# Designing a nanobody against a cytochrome c domain

A methionine, lying in a loop with a valine beside it, was the most distinctive residue of this site on a cytochrome c domain-containing protein. Arginine and lysine side chains stood around this hydrophobic pair, and the binder facing them was a nanobody (VHH) of 123 residues. All structures and outcomes here were computed, so every change in binding is a prediction and none is a measurement.

The target sequence, which may be one domain of the protein: MRQIVLLSALLAGMCSGAFAQSDAKTDLYTVKDGYKVDANTMKGFRTWRAAACDRCHGANQEGMVGPSLVASLKVLTKEEFIKTVRDGRLEKGMQSFGTSQQVMDNIDHLYAYLKGRSDGAITRSKVEEIPQ

The starting nanobody: QVQLVESGGGLVQAGGSLRLSCAASGANSGFEASTWFRQAPGKEREFVAAVSKDGTYQTYLPSVKGRFTISRDNAKNTVYLQMSSLKPEDTAVYYCGGAKYSKDRYGPTVTYWGQGTQVTVSS

In silico complex, binder last:
Amino acid sequence: MRQIVLLSALLAGMCSGAFAQSDAKTDLYTVKDGYKVDANTMKGFRTWRAAACDRCHGANQEGMVGPSLVASLKVLTKEEFIKTVRDGRLEKGMQSFGTSQQVMDNIDHLYAYLKGRSDGAITRSKVEEIPQ
Amino acid sequence: QVQLVESGGGLVQAGGSLRLSCAASGANSGFEASTWFRQAPGKEREFVAAVSKDGTYQTYLPSVKGRFTISRDNAKNTVYLQMSSLKPEDTAVYYCGGAKYSKDRYGPTVTYWGQGTQVTVSS
Repeated sequence: MRQIVLLSALLAGMCSGAFAQSDAKTDLYTVKDGYKVDANTMKGFRTWRAAACDRCHGANQEGMVGPSLVASLKVLTKEEFIKTVRDGRLEKGMQSFGTSQQVMDNIDHLYAYLKGRSDGAITRSKVEEIPQ
Repeated sequence: QVQLVESGGGLVQAGGSLRLSCAASGANSGFEASTWFRQAPGKEREFVAAVSKDGTYQTYLPSVKGRFTISRDNAKNTVYLQMSSLKPEDTAVYYCGGAKYSKDRYGPTVTYWGQGTQVTVSS
């Protein structure tokens, strides 16, 4: 009878790489706890609601008569996003917002909010402003 | 090839009601979502209402919410817009639209439009 003793090798996994990321900071946005955002990103959320973008893109940006924004913004540039919102694509069912002062004055903030949703940094559609 | 044909428009007095229908024909006439838009004289075409494929989720232009109801009958390939408490500002050509999945757009996009039906609301 031969016993083979197998040495158990303890694989040290990445110690500092295992984390639950709820915070993010980029040039575009700051997020805490997945749903608290900087003041400018909060303007983006308010613009999203005021323009009623959810009517066509869904309450969670998942798509309905319009495409998923959480999917499309993984590949659209900011410039393409701004052009699409400003000029519209009426033949595809997206109206132009180019004459909306509220949308155009806040277009950078709207992008930041939606990009944060697409990146997964903002984990739910309803957000709150980070306290002072 | 899918075709959408609207019907049910006409002249109606303020406070009245109309039911618009949008019949889809042709192979693969199922849509991911259906919508009504309208275009008043001298205005851009604007969103009125949308309904999901299974009929369980509806959205509305705020000025028509509570007065208009969008619905669909998948067995008949038909989408309806029940309009009540009509106002002169509801006067427009009403267009139905059907959204199909578009890989290039990462989701649904309106791909088919009807030719429109006129609704005129007199005071």

Residues are numbered sequentially along each chain, without an antibody numbering scheme. At the start, all three binder CDRs met the target's Met64 or Val65. CDR3 also ran along the target's Pro67, Ser68 and Lys92, while framework residues reached its Arg55, Cys56, Leu90, Glu91 and Gly93. Each trial applied mutations to the reference, meaning the best design up to that point.

## The loop at Met64 and Val65

Taken on its own, S52N appeared to favor binding in the prediction. The binder's Ser52, in CDR2, had only grazed the target's Met64, and Asn52 did the same. Asparagine is a little larger and offers an amide in place of a hydroxyl, but the contacts did not explain the gain. S52N was carried forward into the reference.

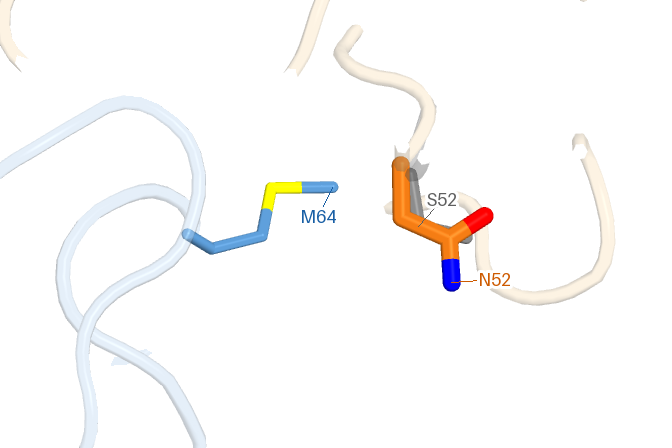
S52N beside the target's Met64, with the old side chain in gray, the new one in orange and target residues in blue. Dashes in these pictures mark polar contacts in a single prediction; a bond that most other predictions lack is treated as absent in the text.

It seemed from the modelling that A33H, placed in the reference, was strongly unfavorable to binding. The binder's Ala33, in CDR1, had rested its methyl group against the target's Met64 and Val65. With histidine there, no reliable binding arrangement emerged. A likely reading is that a polar ring was too large for a spot so close to two hydrophobic side chains. Ala33 was retained.

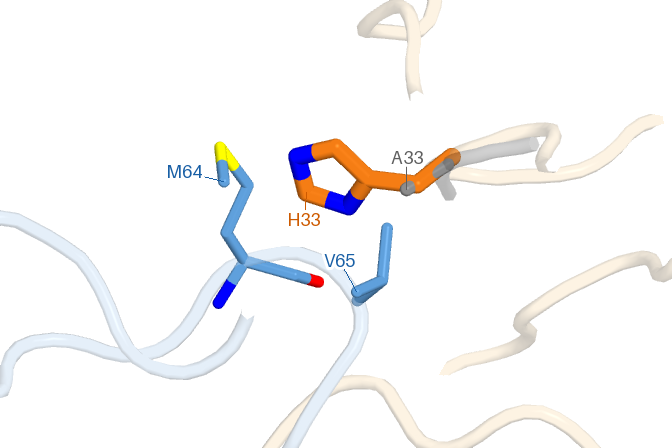
A33H with the target's Met64 and Val65.

## CDR3 from Pro67 to Gly93

The predicted outcome of S34I/G107V was a large loss of binding to the target. The binder's Ser34, in CDR1, had brushed the target's Val65, and Gly107, in CDR3, had lain lightly against Pro67 and Ser68. The variant could not be placed with confidence and was dropped. Both new side chains branch at the beta carbon, which adds bulk near the backbone and restricts its shape. Replacing glycine may have been especially disruptive, although either mutation could have been responsible.

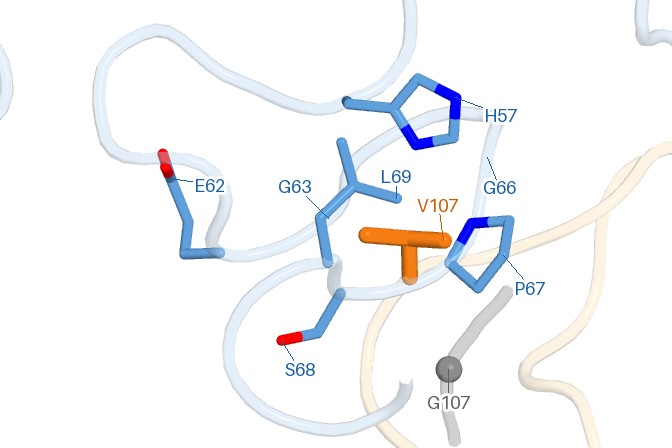
G107V, laid onto the earlier design's pose, near the target's Gly66, Pro67, Ser68 and neighboring residues.

Y106Q/T109S probably left the binder holding the target far less tightly, according to the prediction. In CDR3, Tyr106 had lain against the target's helical Ala71, Ser72 and Val75 and shared a backbone hydrogen bond with Ser68. The binder's Thr109 had hydrogen-bonded to the backbone of the target's Lys92. The variant gave no dependable complex and was set aside. Serine keeps threonine's hydroxyl, whereas glutamine gives up a broad aromatic face, so the tyrosine was the more natural suspect. The trial did not separate the two.

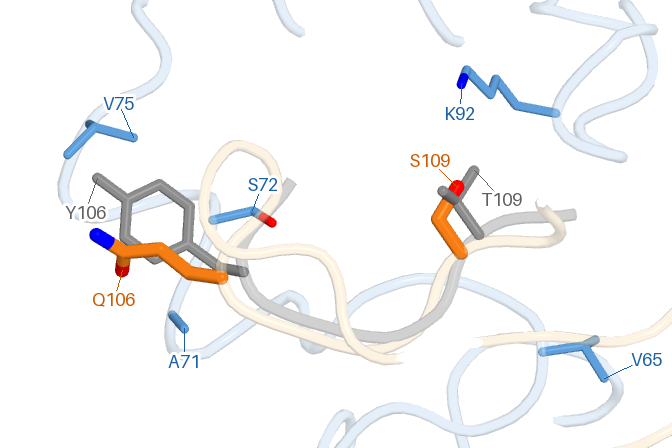
Y106Q/T109S with the target's Val65, Ala71, Ser72, Val75 and Lys92.

The expected effect of T111F on affinity was strongly detrimental. Thr111, in the binder's CDR3, had made no consistent contact. Phe111 reached the target's Val65, Lys92 and Gly93, and the binder's Trp113 gained packing and a hydrogen bond to the backbone at the target's Leu90.

Elsewhere, however, the binder's Phe37 lost the target's Gly93, Ala50 lost Met64, and Thr59 lost its hydrogen bond to the Arg55 backbone. The ring may have made room for itself by shifting the whole binder, a reminder that new contacts must be weighed against those they displace. Thr111 stayed.

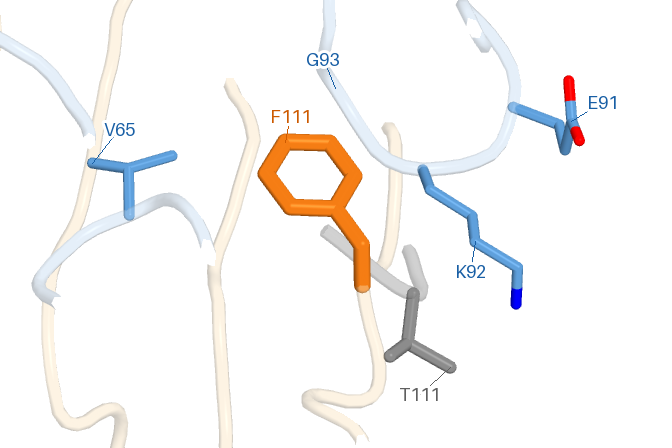
T111F with the target's Val65, Glu91, Lys92 and Gly93.

Taken alone, V110W appeared in the computation to disfavor binding severely. The binder's Val110, also in CDR3, had fitted against the target's Lys92 and Gly93, with a hydrogen bond joining its backbone to that of Lys92. The tryptophan variant had no credible position on the target and was rejected. Such a bond holds two chains close together, and the space that accommodated valine was probably too small for an indole.

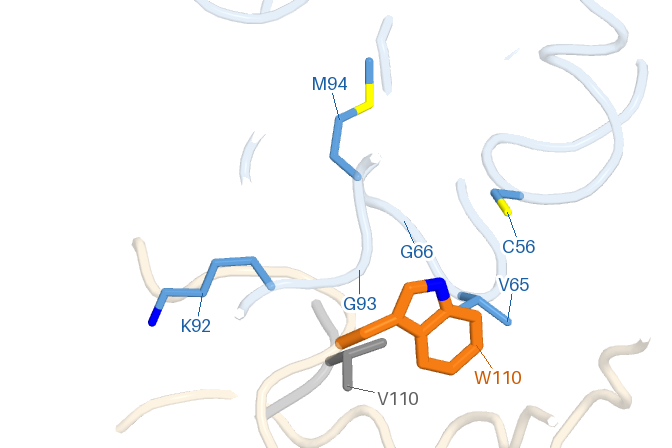
V110W, laid onto the earlier design's pose, among the target's Cys56, Val65, Gly66, Lys92, Gly93 and Met94.

## Arg55 and the helix at Val75

Once in the reference, A50S seemed unfavorable to predicted binding. The methyl of Ala50, in the binder's CDR2, had touched the target's Met64. Ser50 instead formed a hydrogen bond to the backbone of the target's Arg55. A hydroxyl must shed water to enter an interface, and the new bond may not have repaid that cost in fairly nonpolar surroundings. Alanine was kept.

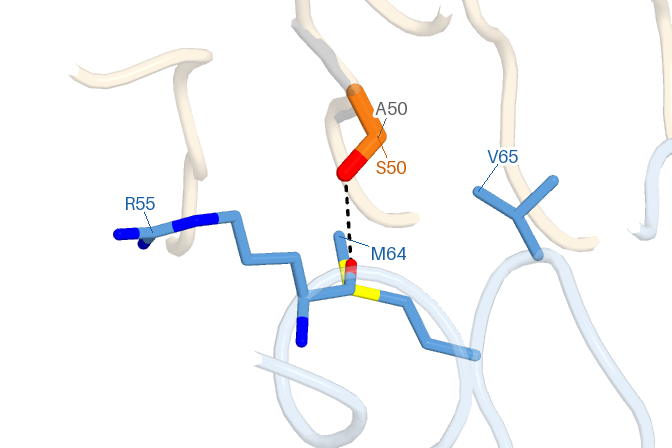
A50S with the target's Arg55, Met64 and Val65.

The computed outcome of T35A/Y106W was a loss of binding. In the binder's CDR1, Thr35 had pressed against the target's Val65, which the shorter Ala35 scarcely reached. In CDR3, Trp106 preserved the backbone bond to the target's Ser68 and the packing on Ala71, Ser72 and Val75, and extended to Leu76. The helix thus seemed able to accommodate a larger ring. Thinner packing on Val65 was a plausible cause of the loss, but neither mutation was tried alone, and neither was kept.

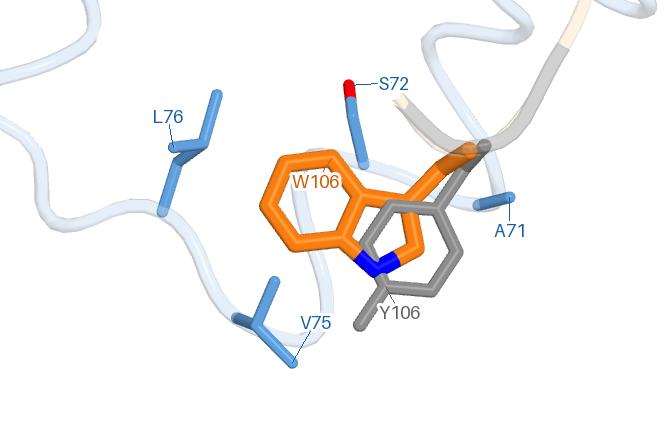
Y106W with the target's Ala71, Ser72, Val75 and Leu76.

In the prediction, T59Q/T109Q probably left the binder attached much more weakly. Both binder threonines had hydrogen-bonded to the target's backbone, Thr59 in CDR2 at Arg55 and Thr109 in CDR3 at Lys92. Gln59 still lay against Arg55 but lost the bond. Gln109 exchanged its bond for one to the target's Arg89, while leaning on Lys92. Glutamine carries its polar group farther out on a more flexible chain, so it may have overshot partners that threonine reached neatly. The loss could not be divided between the two, and both threonines remained.

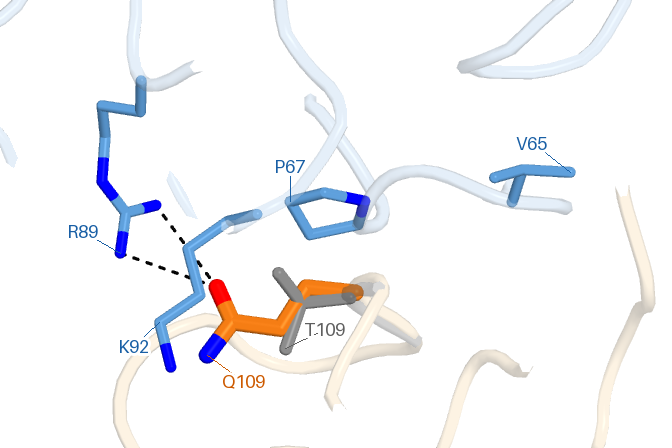
T109Q with the target's Val65, Pro67, Arg89 and Lys92.

## Around Met64 and Pro67

The modelled effect of A33V/Y57H on affinity was severely detrimental. The binder's Ala33 had contacted the target's Met64 and Val65, and Tyr57, in CDR2, had lain on Met64. No trustworthy complex was obtained, and the pair was discarded. Valine is hydrophobic, so if position 33 was responsible, size would explain both this result and the earlier one with histidine. The smaller, more polar ring at position 57 could also have contributed.

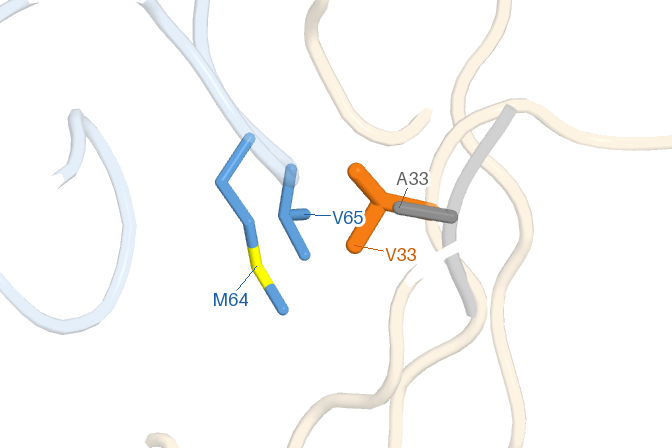
A33V, laid onto the earlier design's pose, beside the target's Met64 and Val65.

By itself, P108Q appeared to disfavor predicted binding strongly. Pro108, in the binder's CDR3, had set its ring against the target's Met64, and the glutamine variant found no convincing placement. Proline supplies a nonpolar surface and also restrains the backbone. Glutamine does neither as well, so it may have both spoiled the contact and loosened the loop. Pro108 was retained.

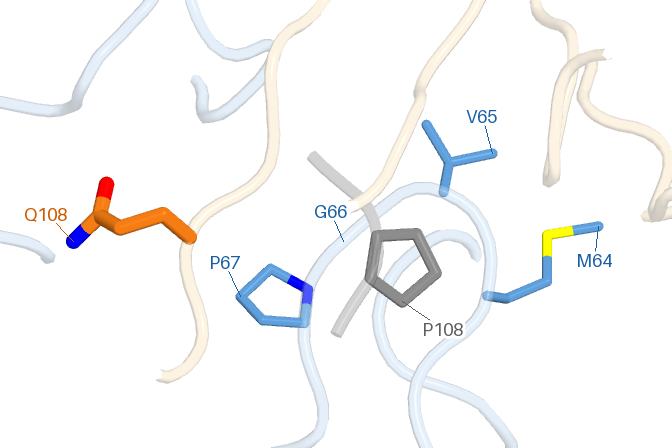
P108Q, laid onto the earlier design's pose, with the target's Met64, Val65, Gly66 and Pro67.

Added to the reference, S34M/G107A seemed highly unfavorable to modelled binding. The light contacts of the binder's Ser34 with the target's Val65, and of Gly107 with Pro67 and Ser68, again gave way to a complex too uncertain to interpret. Neither new residue was beta-branched, so branching could not account for both results at these positions. Perhaps position 107 had no room even for a methyl, or position 34 needed to stay small. The two were only ever changed together, and both were left as they were.

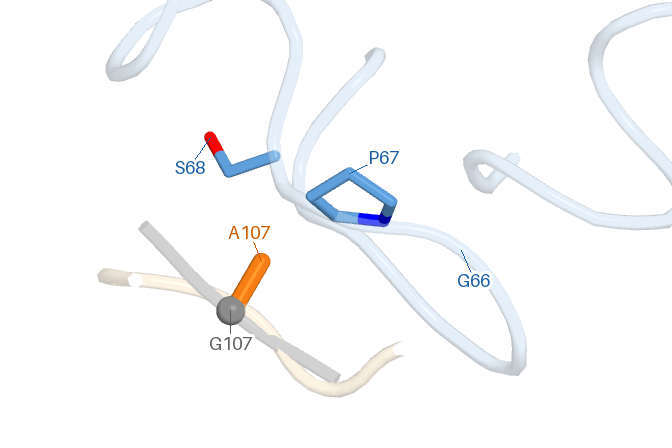
G107A, laid onto the earlier design's pose, with the target's Gly66, Pro67 and Ser68.

## Arg89, Lys92 and the CDR1 and CDR2 contacts

The predicted outcome of Y57E/R105D was a gain in binding to the target. In the reference, the binder's Arg105, in CDR3, had touched the target's Pro67 while holding a positive charge near Arg89 and Lys92. Asp105 kept the Pro67 contact and formed salt bridges with both basic residues. Meanwhile the binder's Glu57 only skimmed the target's Met64, where tyrosine had packed, and Ala50 lost its Met64 contact.

Turning repulsion into attraction was the likeliest source of the gain, although R105D was not tested alone. Some packing at Met64 could evidently be spared in this combination. Both mutations joined S52N in the reference.

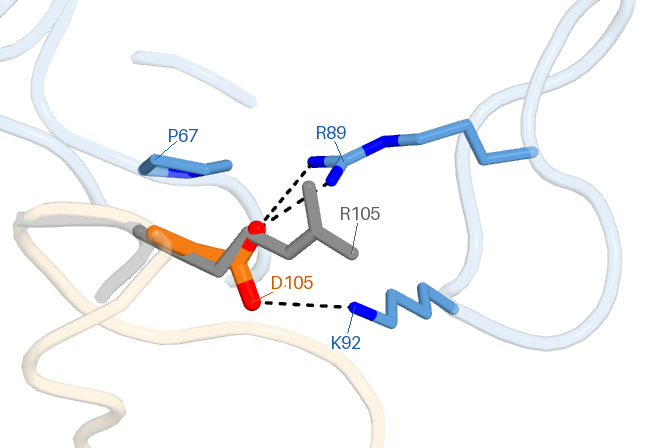
R105D with the target's Pro67, Arg89 and Lys92.

V51L/T59I probably left the binder gripping the target far less tightly in the model. At position 51 in the binder's CDR2, valine and leucine alike made only glancing contact with the target's Met64. Ile59 packed against Arg55 and Met64 but, having no hydroxyl, lost the bond to the Arg55 backbone. Glutamine had lost the same bond, which suggested that it mattered more than added packing. Both substitutions came with a second mutation, however, and Leu51 might have disturbed the binder internally. Neither change was adopted.

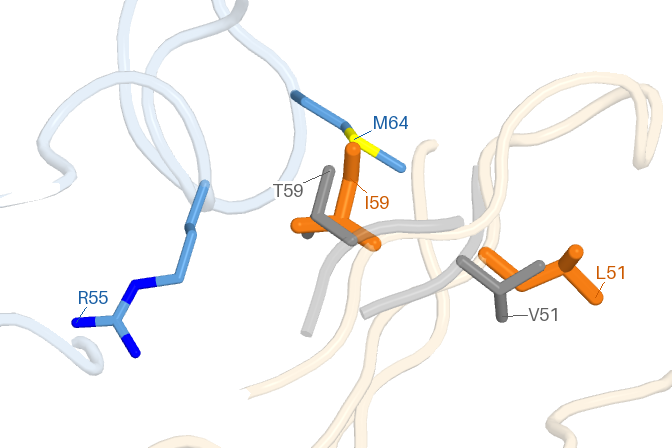
V51L/T59I with the target's Arg55 and Met64.

The expected effect of A33H/Y101R on affinity was strongly detrimental. Histidine again replaced the binder alanine facing the target's Met64 and Val65, while Tyr101, in CDR3, had had no lasting target contact. The variant could not be positioned reliably and was dropped. Since A33H alone had done the same in an earlier reference, it was probably sufficient here, and little could be learned about Arg101.

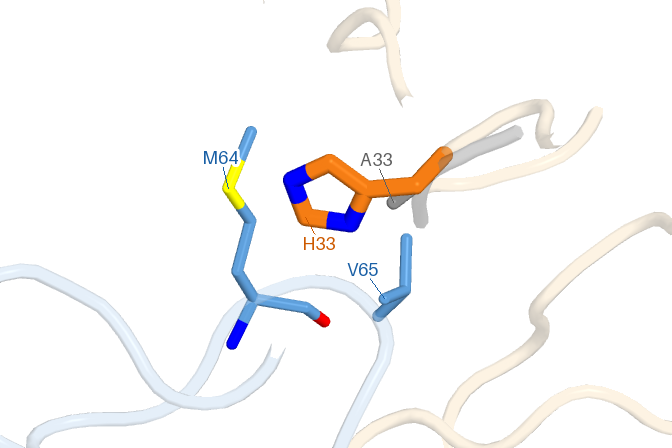
A33H in the A33H/Y101R variant, with the target's Met64 and Val65.

## What the site asks of a binder

The best design overall carried S52N/Y57E/R105D. It was predicted to bind better than the starting nanobody, and its interface was modelled with confidence.

Its sequence: QVQLVESGGGLVQAGGSLRLSCAASGANSGFEASTWFRQAPGKEREFVAAVNKDGTEQTYLPSVKGRFTISRDNAKNTVYLQMSSLKPEDTAVYYCGGAKYSKDDYGPTVTYWGQGTQVTVSS

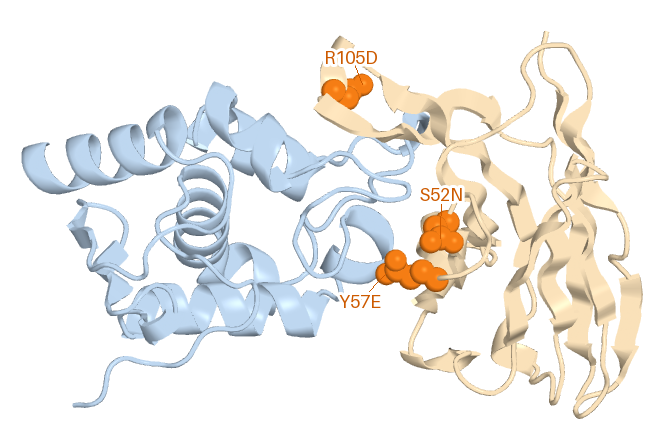
The final complex, with the target in pale blue, the binder in pale orange and the side chains that differ from the start as orange spheres.

Around the target's Met64 and Val65, the predictions favored compact binder residues: Ala33, Pro108 and, less certainly, Thr35, with alanine preferred to serine at position 50. Asn52 was favored for reasons the contacts left unclear. Along the target's Lys92 and Gly93, they favored a modest hydrophobic side chain such as Val110. Framework residues Phe37, Arg45, Phe47, Pro62 and Trp113 also supported the interface but were never varied.

Paired mutations gave more tentative guidance. They pointed to an acidic residue at binder position 105, facing the target's Arg89 and Lys92, and an aromatic at 106 against the helix from Ala71 to Val75. They also favored keeping Thr59 and Thr109 for their bonds to the target's backbone, and leaving Ser34 and Gly107 small.

The predictions argued against bulk at binder positions 33, 110 and 111, against replacing Pro108 with a flexible polar residue, and probably against positive charge at 105. Overall, they favored a close fit that preserved the hydrogen bonds to the target's backbone and set a negative charge beside its basic pair.